The site on this DUF2513 domain-containing protein is a largely helical surface where hydrophobic side chains lie among charged ones. A nanobody has to cover the hydrophobic groups without burying a charge that has no partner. All structures and binding outcomes described here are computational estimates, and none has been measured.

Target: MQTDLEYLKGMLGVFIKAGGPLISANDLKKAGYEISSDKGLFHYYQLIERGYISNHFLEIGDPKKLGLTIGLNEIREWPANVRLTSSGQEFAETLQQKDVFEKLKTISDQPLSVLKDVGVELLKSYAKKKFGLSD

Starting nanobody: QVQLQESGGGLVQPGGSLRLSCAASGFTLRLYALRWYRQAPGEEREFVAFIDFGNGNTNYADSVKGRFTISRDNGKNTLYLQMNSLKPEDTAVYFCVARFFDLPDSWGQGTQVTVSS

Residues are numbered sequentially along each chain, not by an antibody scheme. In the starting model, the binder's CDR1 pairs Arg30 with target Asp117, hydrogen bonds Tyr32 to Glu121 and lays Leu31 against Asp117 and Val118. Phe53 in CDR2 covers target Ile107 and Gln110. In CDR3, Phe100 and Phe101 share target Val118 and Leu122, while Asp102 forms a salt bridge with Lys103. Each round alters the parent sequence, the highest-ranked design up to that point.

## Round 1: CDR3

Phe100Arg and Phe101Asn rank worse than the parent sequence. Both rings lay against target Val118 and Leu122, and the variant cannot be placed reliably. Charged and polar side chains are probably poor cover for these hydrophobic residues.

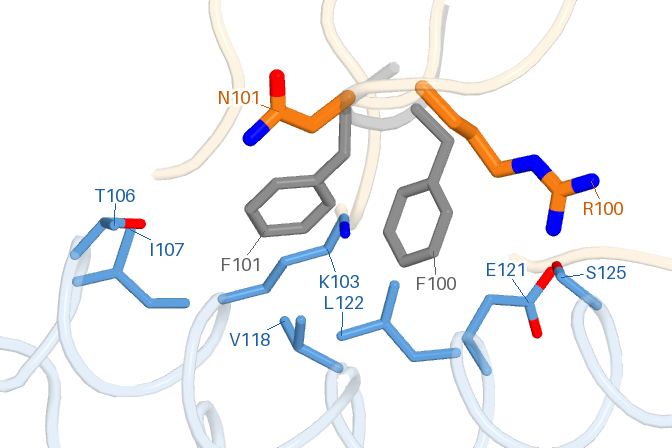
Phe100Arg and Phe101Asn on the parent's pose near target Val118 and Leu122, with old side chains gray, new ones orange and target residues blue. In every panel, a dashed line is a polar contact in that particular model; the text goes by what most predictions agree on, which may be fewer bonds.

## Round 2: CDR1 and CDR3

With Arg30Ala and Leu103Gln, the design underperforms in silico. Alanine cannot make the salt bridge to target Asp117, whereas binder Leu103 only grazed Ser125 and Lys129. The lost charge is a plausible cause, but no dependable pose emerges to show it.

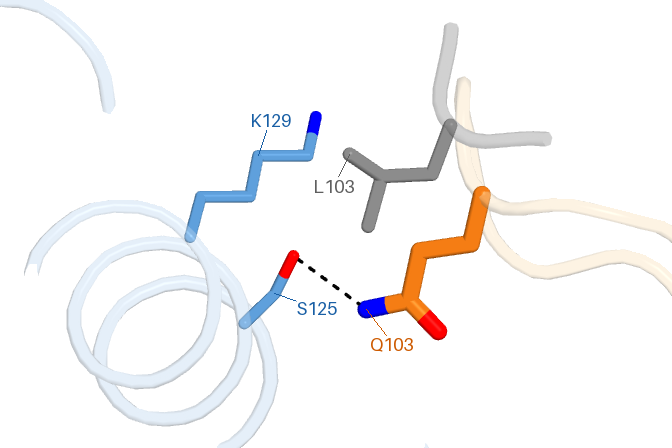
Leu103Gln beside target Ser125 and Lys129.

## Round 3: CDR1

Phe27Val and Leu31Ala rank far better, and both are carried forward. Binder position 27 still only brushes target Glu121, while Ala31 meets Val118 and Glu121 where leucine met Asp117 and Val118. The neighbors gain more: the backbones of binder Gly26 and Thr28 now hydrogen bond to target Lys124 and Glu121, respectively, and Thr28 rests against Asp117. Smaller side chains may let the loop settle closer to the helix.

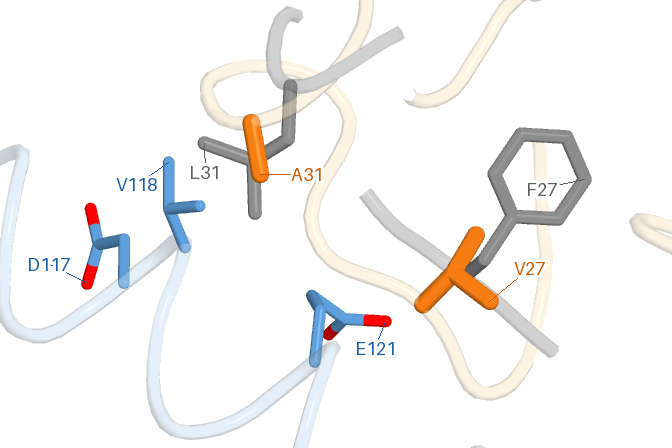
Phe27Val and Leu31Ala with target Asp117, Val118 and Glu121.

## Round 4: CDR2 and CDR3

The pairing of Phe53Pro and Phe101Val ranks far worse. In the parent sequence, Phe53 spans target Ile107, Gln110, Val114 and Val118, and Phe101 reaches Lys103, Val118 and Leu122. The variant's placement is uncertain. Both replacements are nonpolar, which suggests that reach matters too, though proline may also distort CDR2.

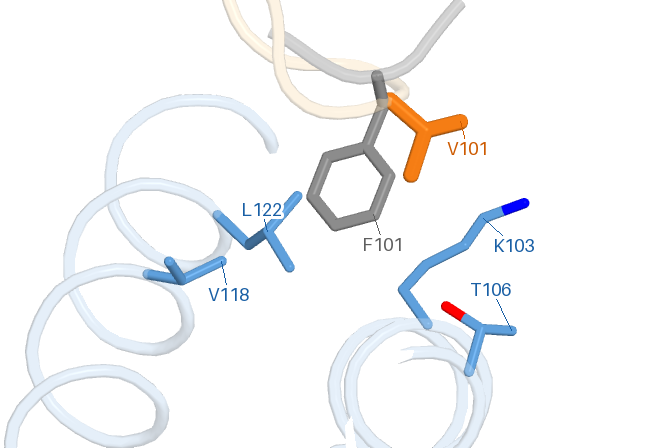
Phe101Val among target Lys103, Val118 and Leu122.

## Round 5: CDR1 and CDR3

Ala31Leu with Phe100Leu underperforms by a wide margin. The binder shifts, leaving Leu31 at target Gln110 and Leu100 touching only Val118. CDR3 gains contacts with target Tyr126 and Leu122, but the backbone hydrogen bonds from binder Gly26 and Thr28 disappear. Those bonds arrived when Leu31 left, so its bulk may be keeping CDR1 from seating.

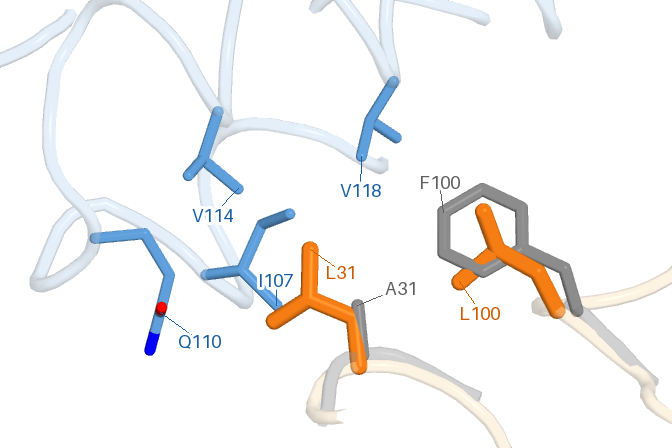
Ala31Leu and Phe100Leu near target Gln110 and Val118, with the old binder laid onto the new pose.

## Round 6: all three loops

Tyr32Phe, Phe53Arg and Phe101Val together rank far worse, with no trustworthy pose. They remove the hydroxyl that bonded to target Glu121, put a charge where a ring covered Ile107, Val114 and Val118, and shorten the side chain facing Leu122. Any of these could contribute.

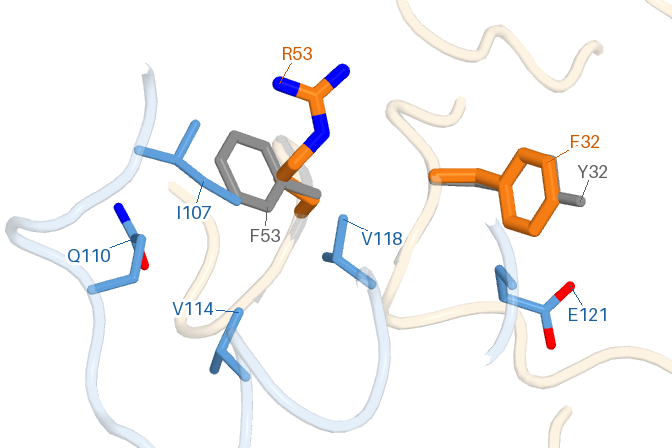
Phe53Arg and Tyr32Phe on the parent's pose, with target Ile107, Val114, Val118 and Glu121.

## Round 7: CDR3

Phe101Met and Leu103Phe leave the ranking about level, and the parent sequence stays. Met101 keeps target Lys103 and Leu122 but gives up Val118. Binder Phe103 reaches Ser125 and Tyr126, where leucine had no consistent contact. In CDR1, Arg30 gains contacts with target Ser113 and Val114, while Thr28 loses a hydrogen bond to Glu121. The gains and losses may cancel.

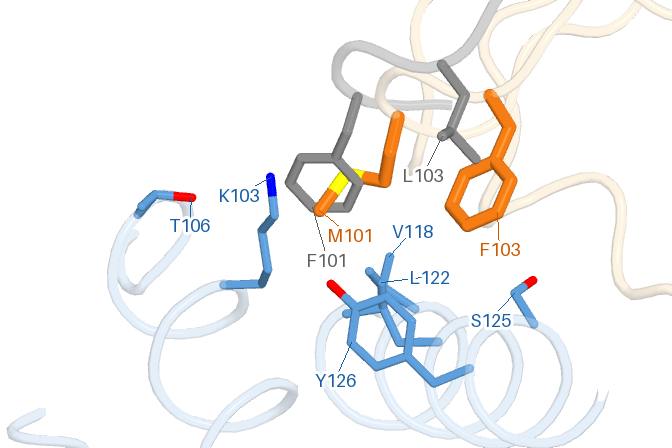
Phe101Met and Leu103Phe with target Lys103, Leu122, Ser125 and Tyr126.

## Round 8: CDR1

Val27Ile and Tyr32Phe rank about the same as the parent sequence and are not kept. Ile27 stays marginal, and Phe32 still lies against target Glu121 without the hydrogen bond. Binder Gly26 loses its bond to Lys124, and Arg30 gains contact with Ser113. The tyrosine hydroxyl therefore appears dispensable in this setting.

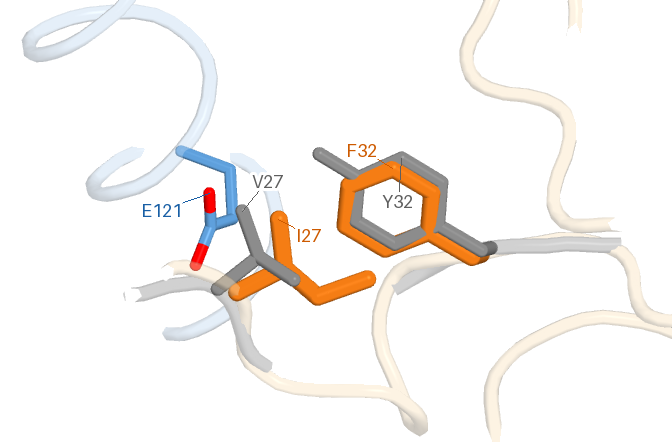
Val27Ile and Tyr32Phe beside target Glu121.

## Round 9: CDR1

Thr28Leu and Arg30Leu fall far below the parent sequence in rank. Thr28 touched target Asp117 and bonded to Glu121 through both side chain and backbone, while Arg30 bonded to Ser113. Leucine side chains offer no hydrogen bonds, which may explain why the model finds no convincing placement.

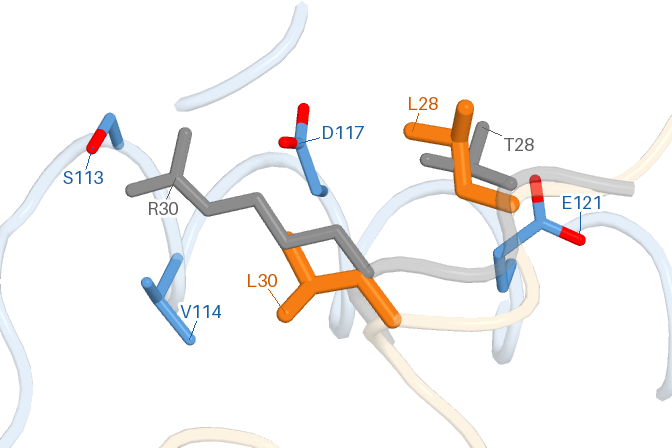
Thr28Leu and Arg30Leu with target Ser113, Asp117 and Glu121.

## Round 10: CDR1 and CDR3

Thr28Ile and Phe100Leu outperform the parent sequence in silico, and both are kept. Ile28 lies against target Asp117 and Glu121, losing the hydroxyl's bond but retaining the backbone one. Like threonine, it branches at the beta carbon, which may preserve the loop's shape. Leu100 holds target Glu121 and Leu122 but releases Val118, and binder Phe101 gains Ile107. Leucine is thus compatible with position 100, which strengthens the suspicion on Leu31 in round 5.

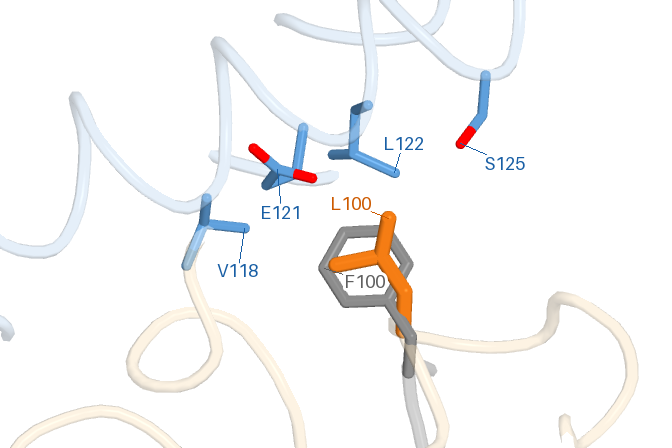
Phe100Leu with target Val118, Glu121 and Leu122.

## Round 11: CDR1 and CDR3

Val27Glu combined with Asp102Trp ranks far worse and yields no reliable complex. Tryptophan cannot replace the salt bridge to target Lys103, and Glu27 brings a negative charge near target Glu121, which valine only skirted. Either electrostatic change could be responsible.

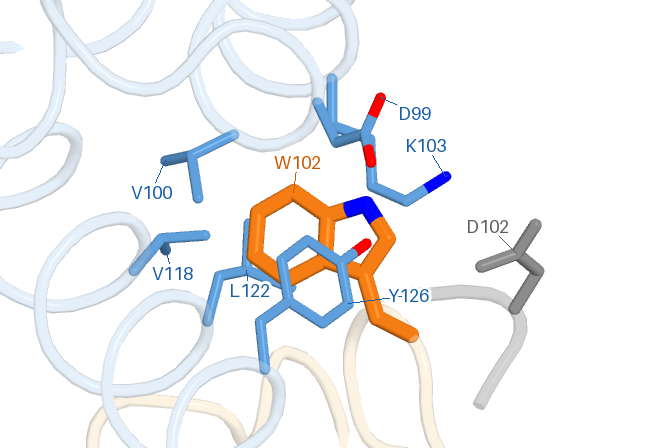
Asp102Trp on the parent's pose, near target Lys103, Leu122 and Tyr126.

## Round 12: CDR2 and CDR3

Asp52Asn, Phe101Met and Leu103Phe rank better and join the parent sequence. Met101 gives up target Ile107 but retains Lys103, Val118 and Leu122. Binder Phe103 turns glancing contacts into packing against Leu122, Ser125 and Tyr126. Elsewhere, binder Val27 gains target Glu121, Ile28 gains Val120 and Phe53 gains Val118.

The same CDR3 pair made no difference in round 7. The change may come from the intervening Ile28 and Leu100 or from Asn52. Neither residue at position 52 touches the target consistently, so contacts do not explain any effect there.

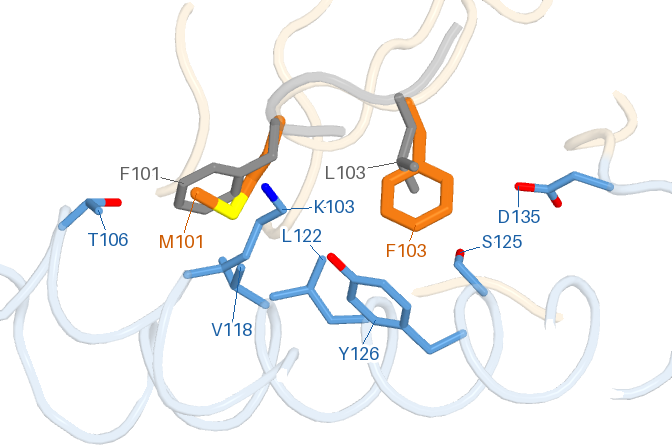
Phe101Met and Leu103Phe with target Lys103, Val118, Leu122 and Tyr126.

## Round 13: CDR1 and CDR3

The design carrying Tyr32Phe and Phe103Ser underperforms heavily. The binder moves, and neither new residue holds a contact, so position 32 leaves target Glu121 and position 103 leaves Leu122, Ser125 and Tyr126. Binder Gln1, Ile28 and Phe53 also lose packing. Because Phe32 was tolerated in round 8, serine is the likelier cause, although the parent sequence has since changed.

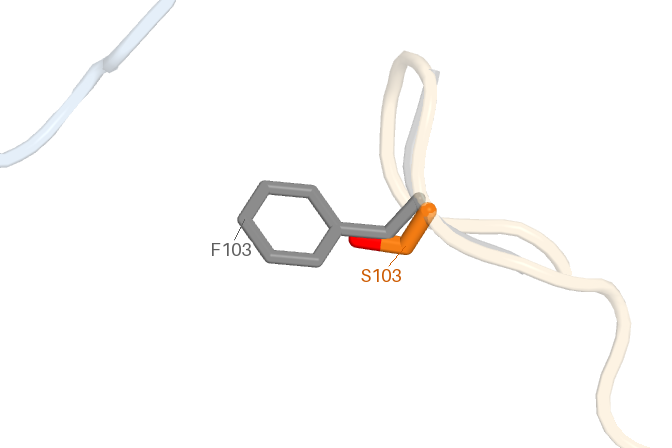
Phe103Ser, with the old binder laid onto the new pose and no target residue near enough to draw.

## Round 14: CDR1 and CDR3

Ile28Tyr and Leu100Tyr rank far worse, and their pose is unresolved. Ile28 fitted against target Asp117, Val120 and Glu121, and Leu100 against Glu121 and Leu122. Tyrosine may be too large at position 28. Since phenylalanine served at position 100 earlier, any penalty there may come from the added hydroxyl or the changed surroundings.

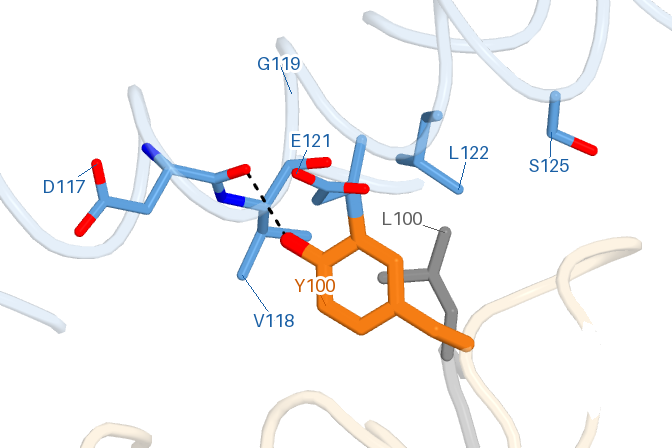
Leu100Tyr with target Val118, Glu121 and Leu122.

## Round 15: CDR1 and CDR2

With Ile28Pro and Gly54Phe, the ranking is far worse. Pro28 still touches target Asp117 and Glu121 but loses Val120 and, having no amide hydrogen, the backbone bond to Glu121. Binder Gly26 and Ala31 lose their holds on Lys124 and Glu121. Phe54 reaches target Ile107 and Gln110, where glycine only grazed Val114, but binder Phe53 loses Ile107, so the new ring seems partly to displace its neighbor.

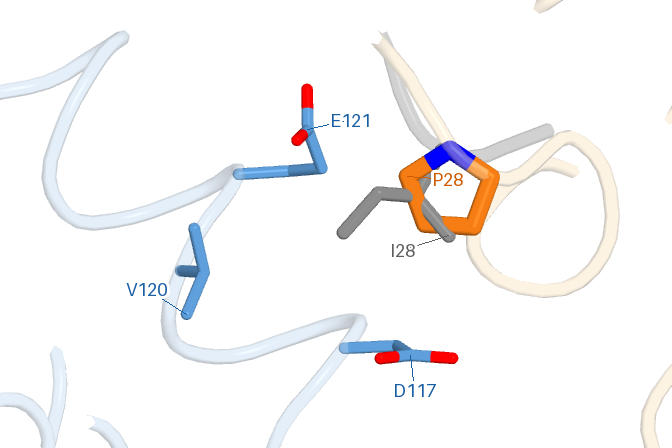
Ile28Pro with target Asp117, Val120 and Glu121.

## Round 16: CDR2 and CDR3

Phe53His, Leu100Phe and Phe103Thr underperform by a large margin, leaving no credible pose. Histidine is more polar than the ring that covered target Ile107, Val114 and Val118, and threonine is probably too short to reach Tyr126. Phe100 featured in earlier parent sequences, so the other two substitutions are more suspect.

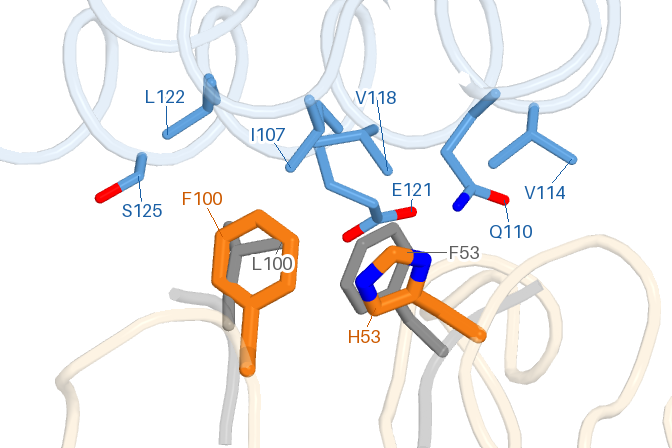
Leu100Phe and Phe53His with target Ile107, Val114, Val118 and Leu122.

## Round 17: CDR1 and CDR3

Gly26Ala, Asp102Glu and Phe103Ile rank worse. Glu102 preserves the salt bridge to target Lys103 and adds packing against it. However, Ala26 loses the backbone bond to Lys124, binder Val27 slips off Glu121, and Ile103 leaves Tyr126 and only brushes Leu122 and Ser125. These losses seem a likelier explanation than the longer acid.

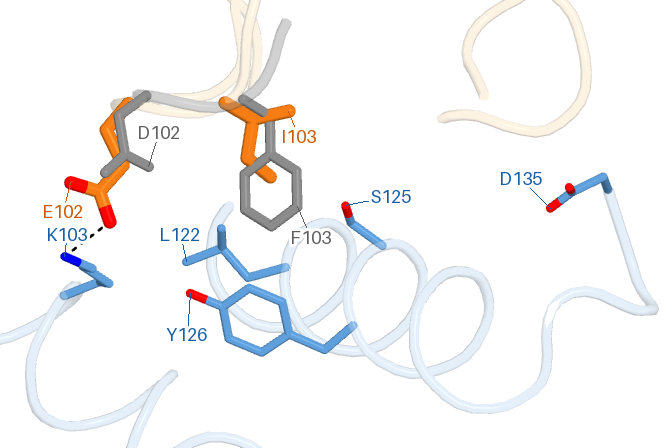
Phe103Ile and Asp102Glu with target Lys103, Leu122, Ser125 and Tyr126.

## Round 18: all three loops

Arg30Ile, Gly54Ala and Leu100Tyr rank far worse, and the binder cannot be positioned with confidence. Isoleucine removes the salt bridge to target Asp117, alanine adds bulk near Val114, and tyrosine replaces the leucine against Glu121 and Leu122. Every variant lacking Arg30 or carrying Tyr100 underperforms, though neither change appears alone.

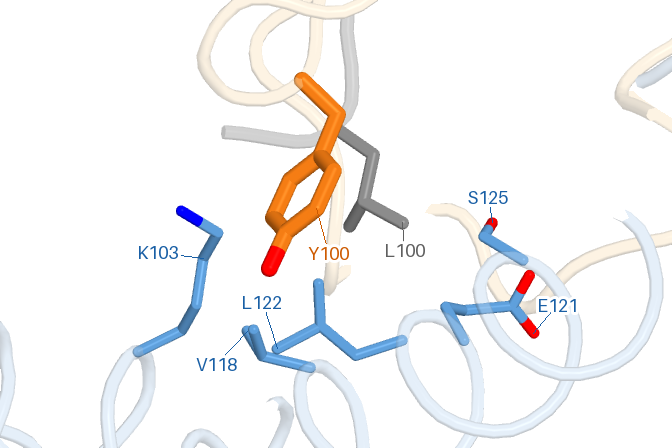
Leu100Tyr on the parent's pose, with target Val118, Glu121 and Leu122.

## What the predictions favor

The best design is that of round 12, which ranks far better than the start and has a confidently predicted interface. It carries Phe27Val, Thr28Ile, Leu31Ala, Asp52Asn, Phe100Leu, Phe101Met and Leu103Phe.

Final nanobody: QVQLQESGGGLVQPGGSLRLSCAASGVILRAYALRWYRQAPGEEREFVAFINFGNGNTNYADSVKGRFTISRDNGKNTLYLQMNSLKPEDTAVYFCVARLMDFPDSWGQGTQVTVSS

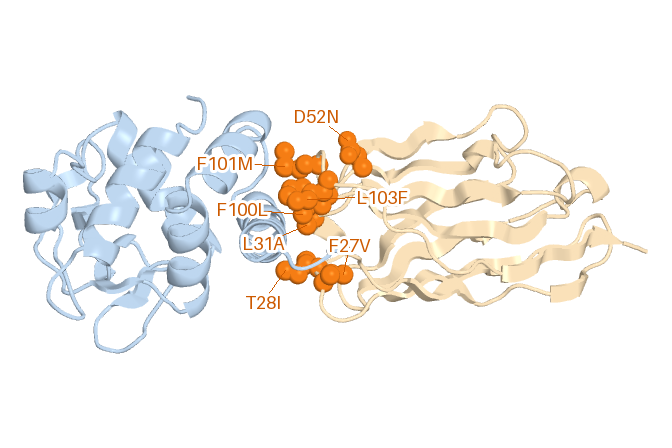
The final complex, with the target pale blue, the binder pale orange and side chains that differ from the start as orange spheres.

Because substitutions always come in groups, preferences at single positions are inferences. The predictions favor a compact CDR1, with Gly26, Val27, Ile28 and a small Ala31, whose backbone can hydrogen bond to target Glu121 and Lys124. Tyr32 adds a ring against Glu121, and its hydroxyl appears optional in at least one background.

The target's hydrophobic patch favors substantial nonpolar side chains: binder Phe53 over Ile107, Val114 and Val118, leucine or phenylalanine at 100 and methionine or phenylalanine at 101 around Leu122, and Phe103 extending to Tyr126. At its edges, the models favor binder Arg30 near target Asp117 and an acid at 102 facing target Lys103.

The predictions argue against bulk at binder position 31, proline or tyrosine at 28, tyrosine at 100, and short or polar replacements at 53, 101 and 103. They also favor keeping the glycines at 26 and 54 and both flanking charges.